# Editing an antibody Fv against a MerR-type helix-turn-helix protein

A tyrosine on a short helix sits amid the site, with a second tyrosine one turn along and arginines and lysines nearby. It belongs to the target, an HTH merR-type domain-containing protein from Lactobacillaceae.

Target: MAYSIGQVAEKTGLSSYTLRYYDKEGLMPFVHRGNGGRREFTENDMDFVDLISCLKETGMSLKEIRDFVKYVNGRQYYFGRTISYV

Starting Fv: VH: QVQLVQSGAEVKKPGASVKVSCKASGYTFTRYDIHWVRQAPGQGLEWMGTIDTEEGKANYAQKFQGRVSMTRDTSTSTVYMELSSLRYEDTAVYYCARGEGDDDDGEDPDFGDGFGYWGQGTLVTVSS VL: QSVLTQPASVSGSPGQSITISCTGTSSVNIGDSDVSWYQQHPGKAPKLMIYENNKRPSGVSSRFSGSKSGNTASLTISGLQAEDEADYYCFSILDPDRLVFGGGTKLTVL

A model of the two together, with the target as the first chain:
Amino acid sequence: MAYSIGQVAEKTGLSSYTLRYYDKEGLMPFVHRGNGGRREFTENDMDFVDLISCLKETGMSLKEIRDFVKYVNGRQYYFGRTISYV
Amino acid sequence: QVQLVQSGAEVKKPGASVKVSCKASGYTFTRYDIHWVRQAPGQGLEWMGTIDTEEGKANYAQKFQGRVSMTRDTSTSTVYMELSSLRYEDTAVYYCARGEGDDDDGEDPDFGDGFGYWGQGTLVTVSS
Amino acid sequence: QSVLTQPASVSGSPGQSITISCTGTSSVNIGDSDVSWYQQHPGKAPKLMIYENNKRPSGVSSRFSGSKSGNTASLTISGLQAEDEADYYCFSILDPDRLVFGGGTKLTVL
């Protein structure tokens, strides 16, 4: 279920360098670190990585992408709970 | 002691290719990215690309996309930069530099995303 | 032409302080990114002087300091010495495939 950063890089076609940059810039607030501090990605997280790449290709600023990801990530948690209440 | 040692100077004709090597020592090769930076005579520094030494995947500056290939050999701790379809304006000193380290164990990397260690440079001259 | 704008040259007398600026163009935001600074003497590889906006590597004189405010990073050299005469470049990562050096500043010590 959990993927390493190298596995995500292989599946998405991105470098681990790119993925670390995304994380450092706050574009991946959803990524969890497991034992030993290693990043762990879910299937949903990989879909988000692909979305981030698409948004960057459309010319969205780093700030705009960060705000979007925070909104969607917060809505994803909230949406999970909202599904319980909606 | 961290050290990056590059291959020697090259003279090439327009249209040819050049492959510059950069051998790393004194640290765990796969834990740090390597960047290639060039400098034409009398000009500033220009980033060309980054190679992820663990997976061997690269990111290239748009200007060089399609003409540059960066690879690595983990068994010799060496990275390579190949620039094809050489032009007179590709005459430059080419540097390798060690970039940001792997933070997968939760530790902050040395020097952040700064290039703390550089190769000595490789002069590539493109001349008829 | 770089999207990180530096003055082409600056000068100062021994013992004085000088500041070299590095400003992103209107479409380039370095306010949220890390800036590093490199010193280069003729014929030599660049040397990292400042990273993460204001940190000095071990072995770099405390006469060198960095700061950033808004979209402008600054390198300040106090107590100028003859050996400080060199080219200086700012650097930032704008995107995984867009890493940019400033155009460079030639520092002359008069």

Every structure and every effect on binding here is a model's prediction, not a measurement. Binder residues carry H: or L: for heavy or light chain, and target residues have no prefix. Numbering runs sequentially along each chain. Each trial edits the best design so far, called the reference.

## Trial 1: H:Asp33→Ala/H:Gly112→Arg

H:Asp33 in CDR-H1 rests against Tyr17, while H:Gly112 in CDR-H3 has no lasting target contact. The mutant is predicted to bind far more avidly and becomes the reference. Alanine keeps the Tyr17 contact, and arginine only grazes Lys24. Removing a carboxylate beside an aromatic ring may lower the cost of shedding water, though neither edit is tested alone.

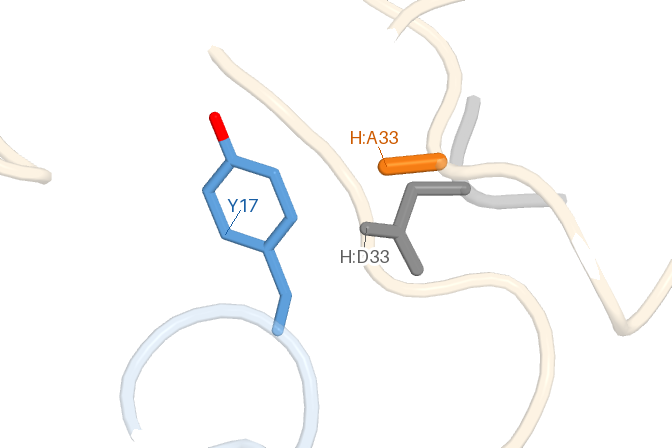
H:Asp33→Ala beside Tyr17, with the old side chain gray, the new one orange and target residues blue. Only one of the repeated predictions is pictured each time, with dashes for its possible hydrogen bonds; some don't hold up in repeat predictions, and the text doesn't count them.

## Trial 2: H:Asp105→Glu/H:Asp113→Tyr

In CDR-H3, H:Asp105 brushes Gly36 and Gly37, and H:Asp113 forms a salt bridge with Lys24. With these edits, predicted affinity is gained, and both carry forward. H:Glu105 remains peripheral, but H:Tyr113 lies against Tyr21, Lys24 and Glu25 and hydrogen-bonds to Glu25. H:Arg112 now bonds to the Lys24 backbone. Broader coverage of this helix plausibly outweighs the lost ion pair.

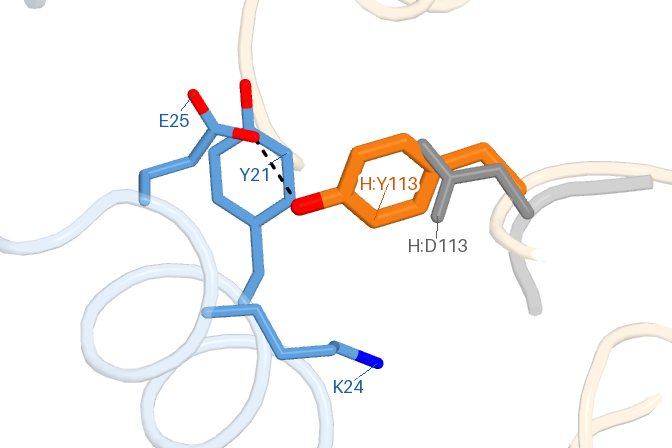
H:Asp113→Tyr with Tyr21, Lys24 and Glu25.

## Trial 3: H:Glu55→Gln/H:Tyr113→Lys/L:Pro96→Ala

H:Glu55 in CDR-H2 hydrogen-bonds to Ser16, H:Tyr113 covers Tyr21, Lys24 and Glu25, and L:Pro96 in CDR-L3 touches Thr18, Tyr21 and Tyr22. In the modelled complex, the variant is strongly affinity-reducing and is dropped. Glutamine keeps a bond to the Ser16 backbone, but lysine leaves the target and alanine loses Tyr22. Losing contact at H:113 is a likely contributor.

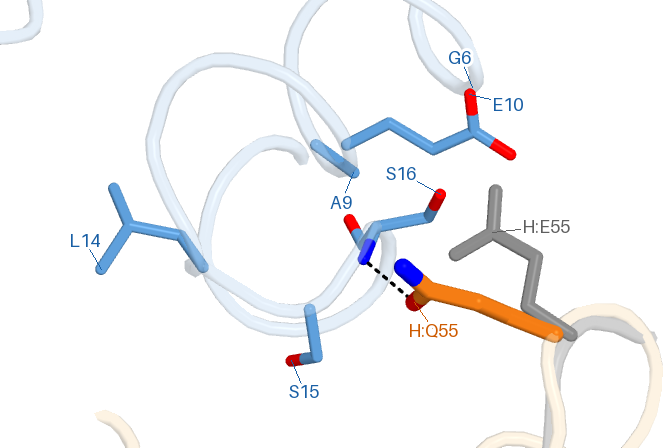
H:Glu55→Gln near Ser15 and Ser16.

## Trial 4: H:Tyr113→Gln/L:Asp95→Glu/L:Pro96→Glu

H:Tyr113 and L:Pro96 both touch Tyr21, and L:Asp95 pairs with Lys56. The edited binder is expected to underperform the reference badly. Both glutamates pair with Lys56, and L:Glu96 hydrogen-bonds to Tyr22, but glutamine makes no lasting contact. The added polar bonds apparently cannot repay what is lost.

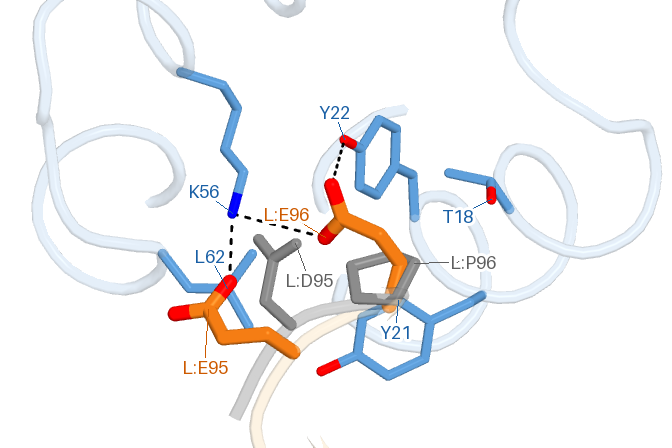
L:Pro96→Glu and L:Asp95→Glu near Tyr21, Tyr22 and Lys56.

## Trial 5: H:Tyr113→Asn/L:Pro96→Val

H:Tyr113 spans Tyr21, Lys24 and Glu25, and L:Pro96 meets Thr18, Tyr21 and Tyr22. In simulation, the variant binds about as favorably as the reference, which stays. Asparagine hydrogen-bonds to Lys24, and valine retains Thr18 and Tyr21. The ring at H:113 thus seems dispensable here, perhaps because its replacement still engages Lys24.

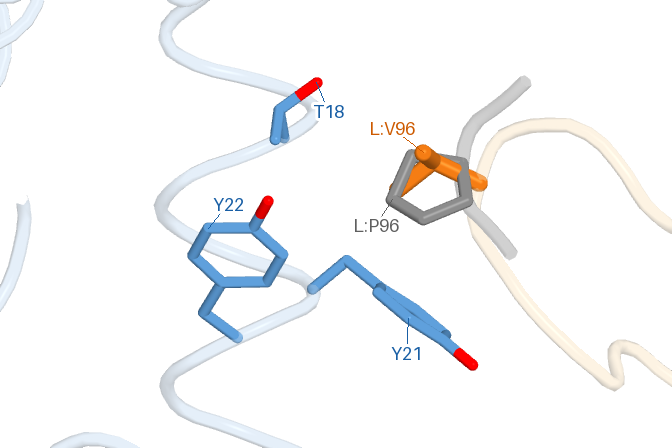
L:Pro96→Val with Thr18, Tyr21 and Tyr22.

## Trial 6: H:Asp103→Glu/H:Tyr113→Gly

H:Asp103 in CDR-H3 forms salt bridges with Arg33 and Arg39, and H:Tyr113 lies over Lys24 and its neighbors. In silico, the edits should sharply lower affinity. The longer glutamate keeps those bridges but approaches the like-charged Asp23, while glycine touches nothing. Repulsion and lost packing could both contribute.

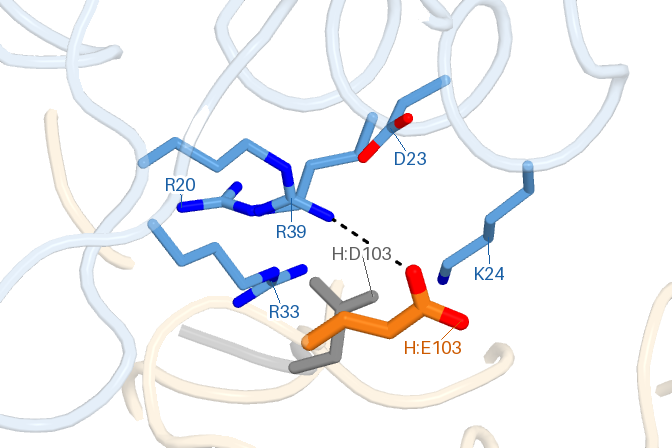
H:Asp103→Glu with Asp23, Lys24, Arg33 and Arg39.

## Trial 7: H:Asp103→Tyr/L:Asp95→Tyr

H:Asp103 pairs with Arg33 and Arg39, and L:Asp95 with Lys56. The mutant is predicted to bind far less avidly than the reference. The model cannot place it reliably, so its contacts are unknown. Replacing charge partners with bulky rings on both chains may be responsible.

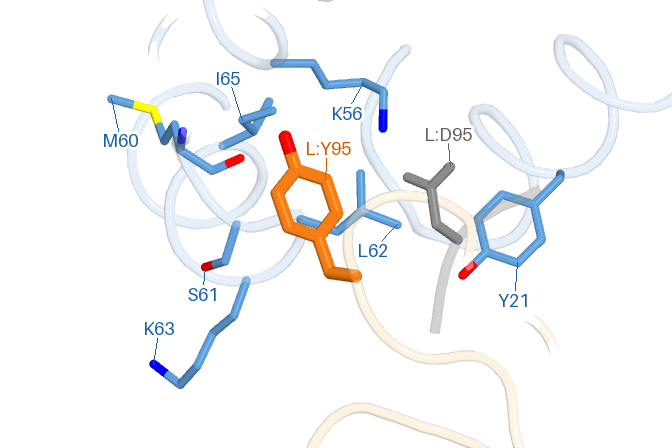
L:Asp95→Tyr laid onto the earlier design's pose, near Tyr21, Lys56 and Leu62.

## Trial 8: H:Glu55→Phe/H:Asp104→Thr/H:Gly106→Ile

H:Glu55 hydrogen-bonds to Ser16, H:Asp104 pairs with Arg20, Arg38 and Arg39, and H:Gly106 skims Arg33 and Gly37. Computed affinity rises, and this design becomes the reference. Phenylalanine settles against Ile5, Gly6 and Ser16, threonine hydrogen-bonds to Arg33, and isoleucine has no lasting contact. H:Glu54 picks up Arg38, and H:Asp102 picks up Arg33. The gain may come from covering a nonpolar patch while other acids take over the arginines.

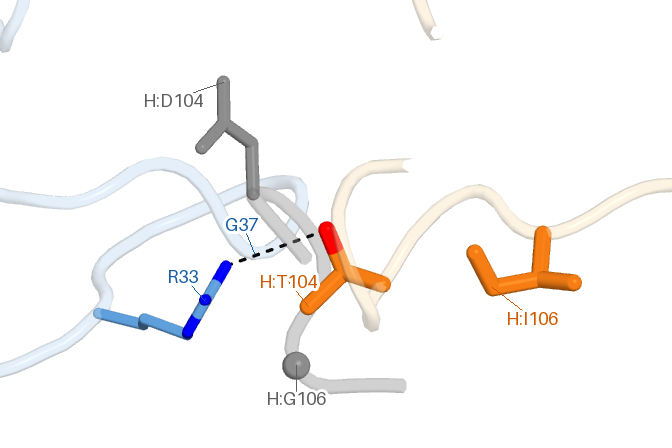
H:Asp104→Thr and H:Gly106→Ile near Arg33 and Gly37, with the old binder laid onto the new pose.

## Trial 9: H:Phe55→Tyr/L:Asp95→Gly

H:Phe55 covers Ile5, Gly6 and Ser16, and L:Asp95 pairs with Lys56. The variant is predicted to be affinity-reducing and is set aside. The pose shifts, tyrosine loses Ile5, and glycine gives up the salt bridge. Either loss could explain the decline.

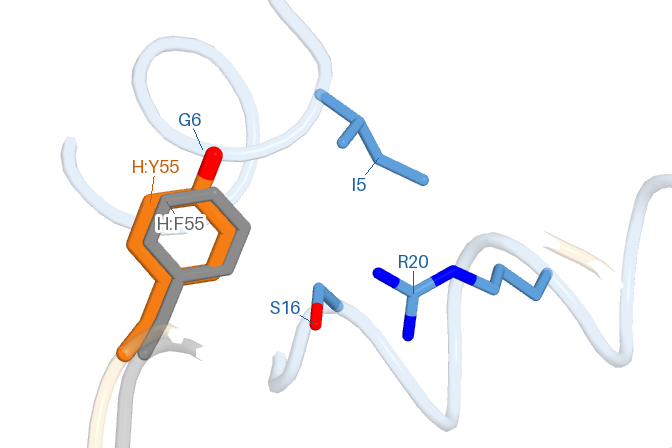
H:Phe55→Tyr near Ile5, Gly6 and Ser16.

## Trial 10: H:Asp102→Thr/L:Leu94→Ile/L:Pro96→Asn

H:Asp102 bridges Arg20, Arg33 and Arg39. L:Leu94 lightly touches Tyr21 and Leu62, and L:Pro96 sits against Tyr17, Thr18 and Tyr21. With the edits in place, the binder falls far below the reference in predicted binding. Threonine keeps only Arg20, isoleucine loses contact, and asparagine moves to Lys56 and Leu62. The pose shifts, parting H:Ala33 and H:Thr50 from Tyr17. Losing both the arginine pairing and the tyrosine packing probably matters.

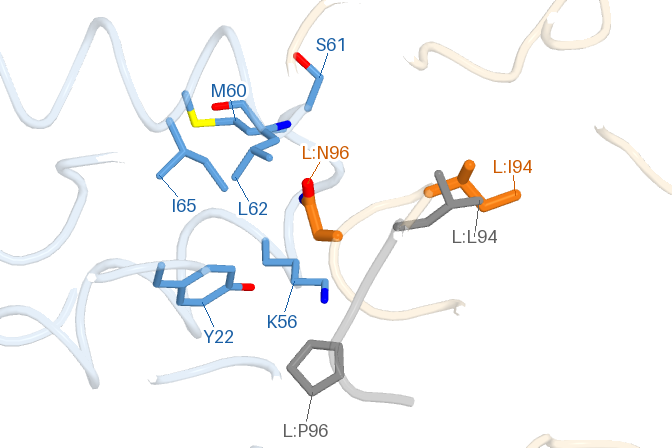
L:Pro96→Asn and L:Leu94→Ile near Lys56 and Leu62, with the old binder laid onto the new pose.

## Trial 11: H:Phe55→Asp/L:Asn53→Asp

H:Phe55 rests on the Ile5 patch, while L:Asn53 in CDR-L2 is clear of the target. In simulation, the variant binds much less favorably. H:Asp55 hydrogen-bonds to Ser16 but leaves Ile5 and Gly6, and H:Asp52 loses its own Ser16 bonds. L:Asp53 still touches nothing, making the heavy-chain edit the likelier cause.

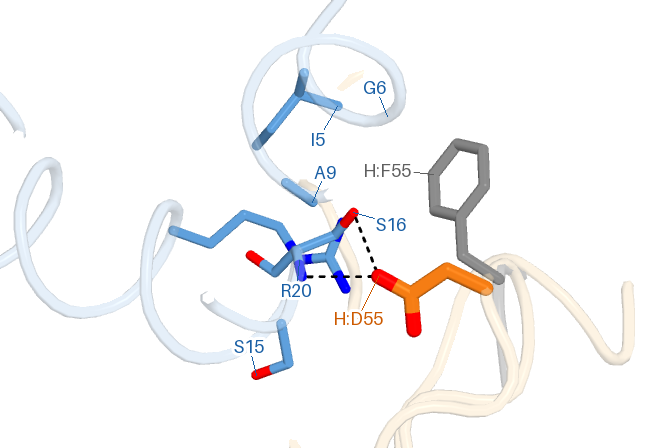
H:Phe55→Asp near Ile5, Gly6 and Ser16.

## Trial 12: H:Arg112→Glu/L:Leu99→Val

H:Arg112 bonds to the Lys24 backbone and pairs with Glu25, while L:Leu99 grazes Tyr17. In silico, the edits should greatly lower affinity. Valine still grazes Tyr17, but glutamate makes no lasting contact. An acid is probably unwelcome near Glu25.

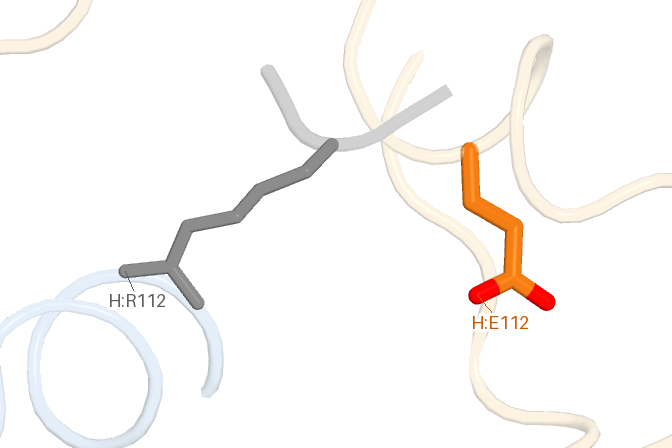
H:Arg112→Glu, with the old binder laid onto the new pose and no target residue close enough to draw.

## Trial 13: H:Asp103→Pro/H:Arg112→Tyr

H:Asp103 by now only brushes Arg33, and H:Arg112 holds Lys24 and Glu25. The mutant is expected to bind about as well as the reference, which is kept. Neither new residue holds the target, but the pose shifts and H:Asp108 engages Arg20, Arg33 and Arg38. This rearrangement may compensate, so the arginine appears replaceable.

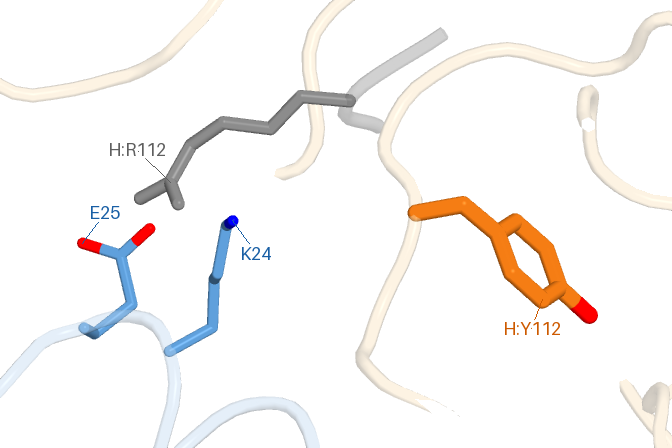
H:Arg112→Tyr near Lys24 and Glu25.

## Trial 14: L:Ile93→Leu/L:Leu94→Tyr

L:Ile93 leans on Tyr21, and L:Leu94 skims Tyr21 and Leu62. Much of the predicted affinity is lost. Leucine reaches Tyr17 as well as Tyr21, but the new tyrosine has no lasting contact. The pose shifts and H:Ala33 and H:Thr50 lose Tyr17, suggesting that reshaping CDR-L3 can unseat the heavy chain.

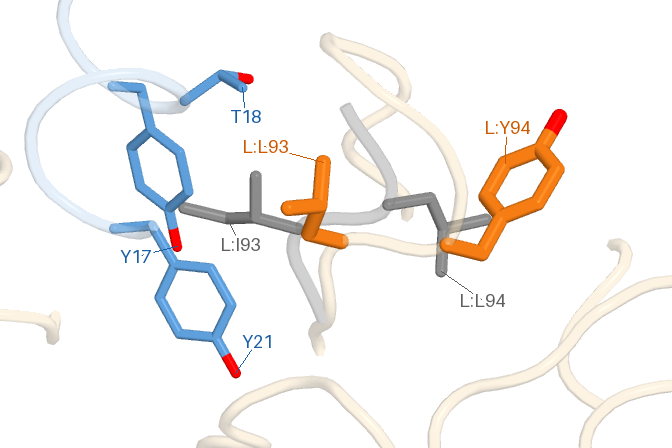
L:Ile93→Leu and L:Leu94→Tyr near Tyr17 and Tyr21, with the old binder laid onto the new pose.

## Trial 15: H:Asp52→Ser/H:Phe55→Ile/L:Ile93→Val

H:Asp52 bonds to the side chain and backbone of Ser16, H:Phe55 covers Ile5, Gly6 and Ser16, and L:Ile93 touches Tyr21. The variant is modelled as strongly affinity-reducing. Serine loses the backbone bond, isoleucine reaches only Gly6, and valine keeps Tyr21. The smaller side chains probably fit less fully, so being nonpolar may not suffice at H:55.

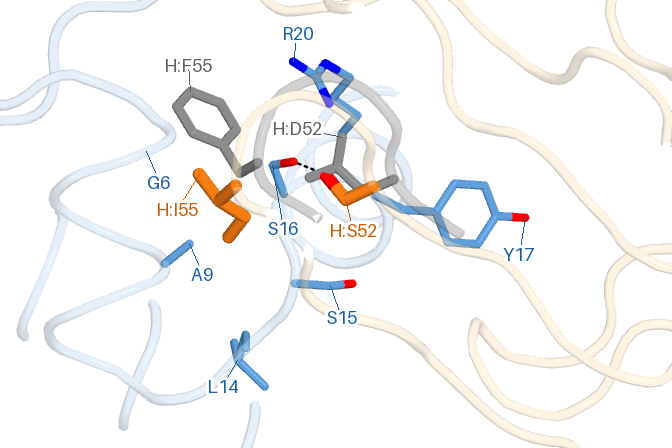
H:Phe55→Ile and H:Asp52→Ser near Gly6, Ser16 and Tyr17.

## Trial 16: H:Arg112→Asp/L:Pro96→Tyr

H:Arg112 engages Lys24 and Glu25, and L:Pro96 meets Tyr17, Thr18 and Tyr21. The edited binder is predicted to trail the reference by a wide margin. Aspartate loses Glu25, L:Tyr96 trades Tyr17 for Lys56, and H:Tyr113 lifts off Tyr21 and Lys24. This again fits an acid being unsuitable at H:112, although the bulkier ring may share the blame.

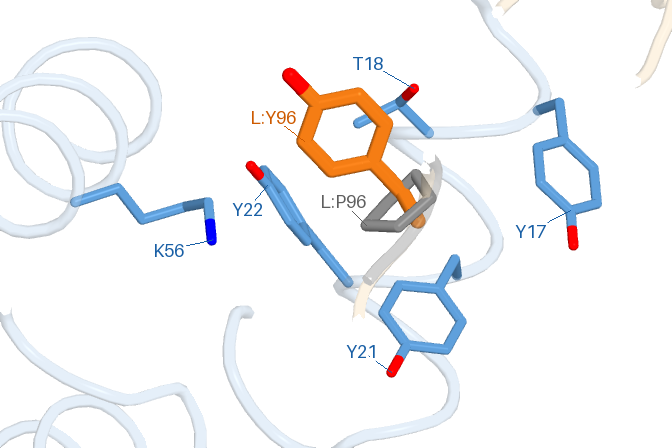
L:Pro96→Tyr with Thr18, Tyr21 and Lys56.

## Trial 17: L:Leu94→Val/L:Asp95→Lys

L:Leu94 lightly contacts Tyr21 and Leu62, and L:Asp95 pairs with Lys56. In simulation, the variant binds far less favorably. No dependable binding geometry emerges, so repulsion between the new lysine and Lys56 is only a plausible explanation.

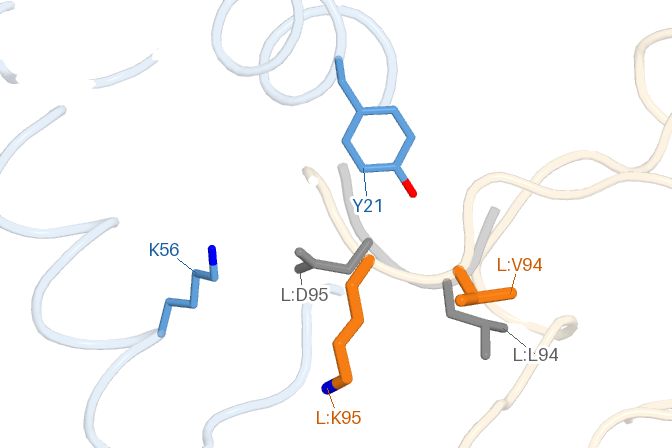
L:Asp95→Lys and L:Leu94→Val near Tyr21 and Lys56.

## Trial 18: H:Phe55→Glu/H:Gly101→Tyr

H:Phe55 lies against Ile5, Gly6 and Ser16, and H:Gly101 grazes Lys24. In silico, the edits should lower affinity substantially. The restored glutamate bonds only to Ser16, tyrosine finds no lasting partner, and the pose shifts. Uncovering Ile5 and crowding CDR-H3 may both count.

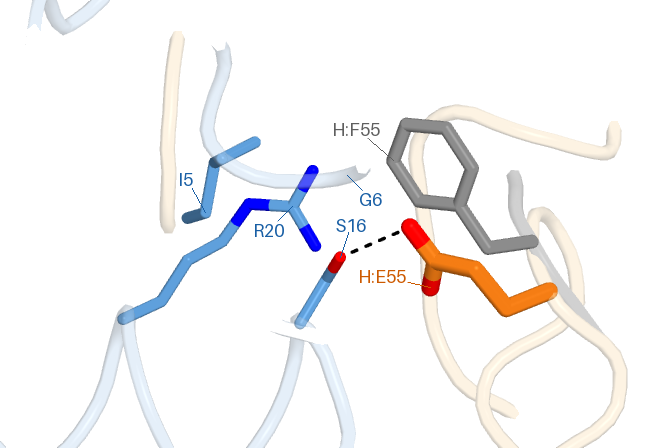
H:Phe55→Glu near Ile5, Gly6 and Ser16.

## The final design

The best design comes from trial 8 and carries H:Asp33→Ala/H:Glu55→Phe/H:Asp104→Thr/H:Asp105→Glu/H:Gly106→Ile/H:Gly112→Arg/H:Asp113→Tyr, with the light chain unchanged. It is predicted to bind far better than the start, and its interface is modelled with confidence.

Final Fv: VH: QVQLVQSGAEVKKPGASVKVSCKASGYTFTRYAIHWVRQAPGQGLEWMGTIDTEFGKANYAQKFQGRVSMTRDTSTSTVYMELSSLRYEDTAVYYCARGEGDDTEIEDPDFRYGFGYWGQGTLVTVSS VL: QSVLTQPASVSGSPGQSITISCTGTSSVNIGDSDVSWYQQHPGKAPKLMIYENNKRPSGVSSRFSGSKSGNTASLTISGLQAEDEADYYCFSILDPDRLVFGGGTKLTVL

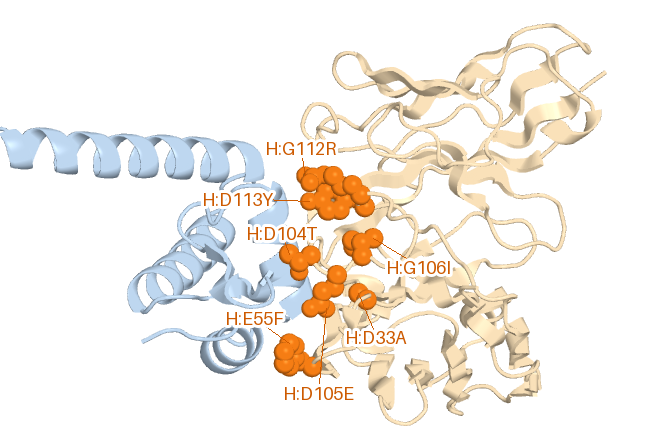
The final complex, with the target pale blue, the binder pale orange and side chains that differ from the start as orange spheres.

## What this target wants

Every trial combines edits, so preferences at single positions are inferences. The predictions favor close, uncharged packing around Tyr17 and Tyr21, supplied by H:Ala33, H:His35, H:Thr50, L:Ile93 and L:Pro96. At L:96, valine appears tolerated, while variants with alanine, polar or bulky replacements fare poorly. The Ile5 and Gly6 patch favors phenylalanine at H:55, with H:Asp52 bonding to Ser16 alongside.

Acids are favored where they meet a basic partner: H:Glu54, H:Asp102 and H:Glu105 at the arginine cluster, H:Glu100 at Lys24, and L:Asp95 at Lys56. Around Lys24 and Glu25, the predictions favor H:Arg112 and H:Tyr113, although variants with tyrosine at H:112 or asparagine at H:113 hold level.

The predictions disfavor acids at H:112, a positive charge facing Lys56, side chains at H:113 that lose touch with Lys24, and CDR-L3 changes that pull the heavy chain off Tyr17.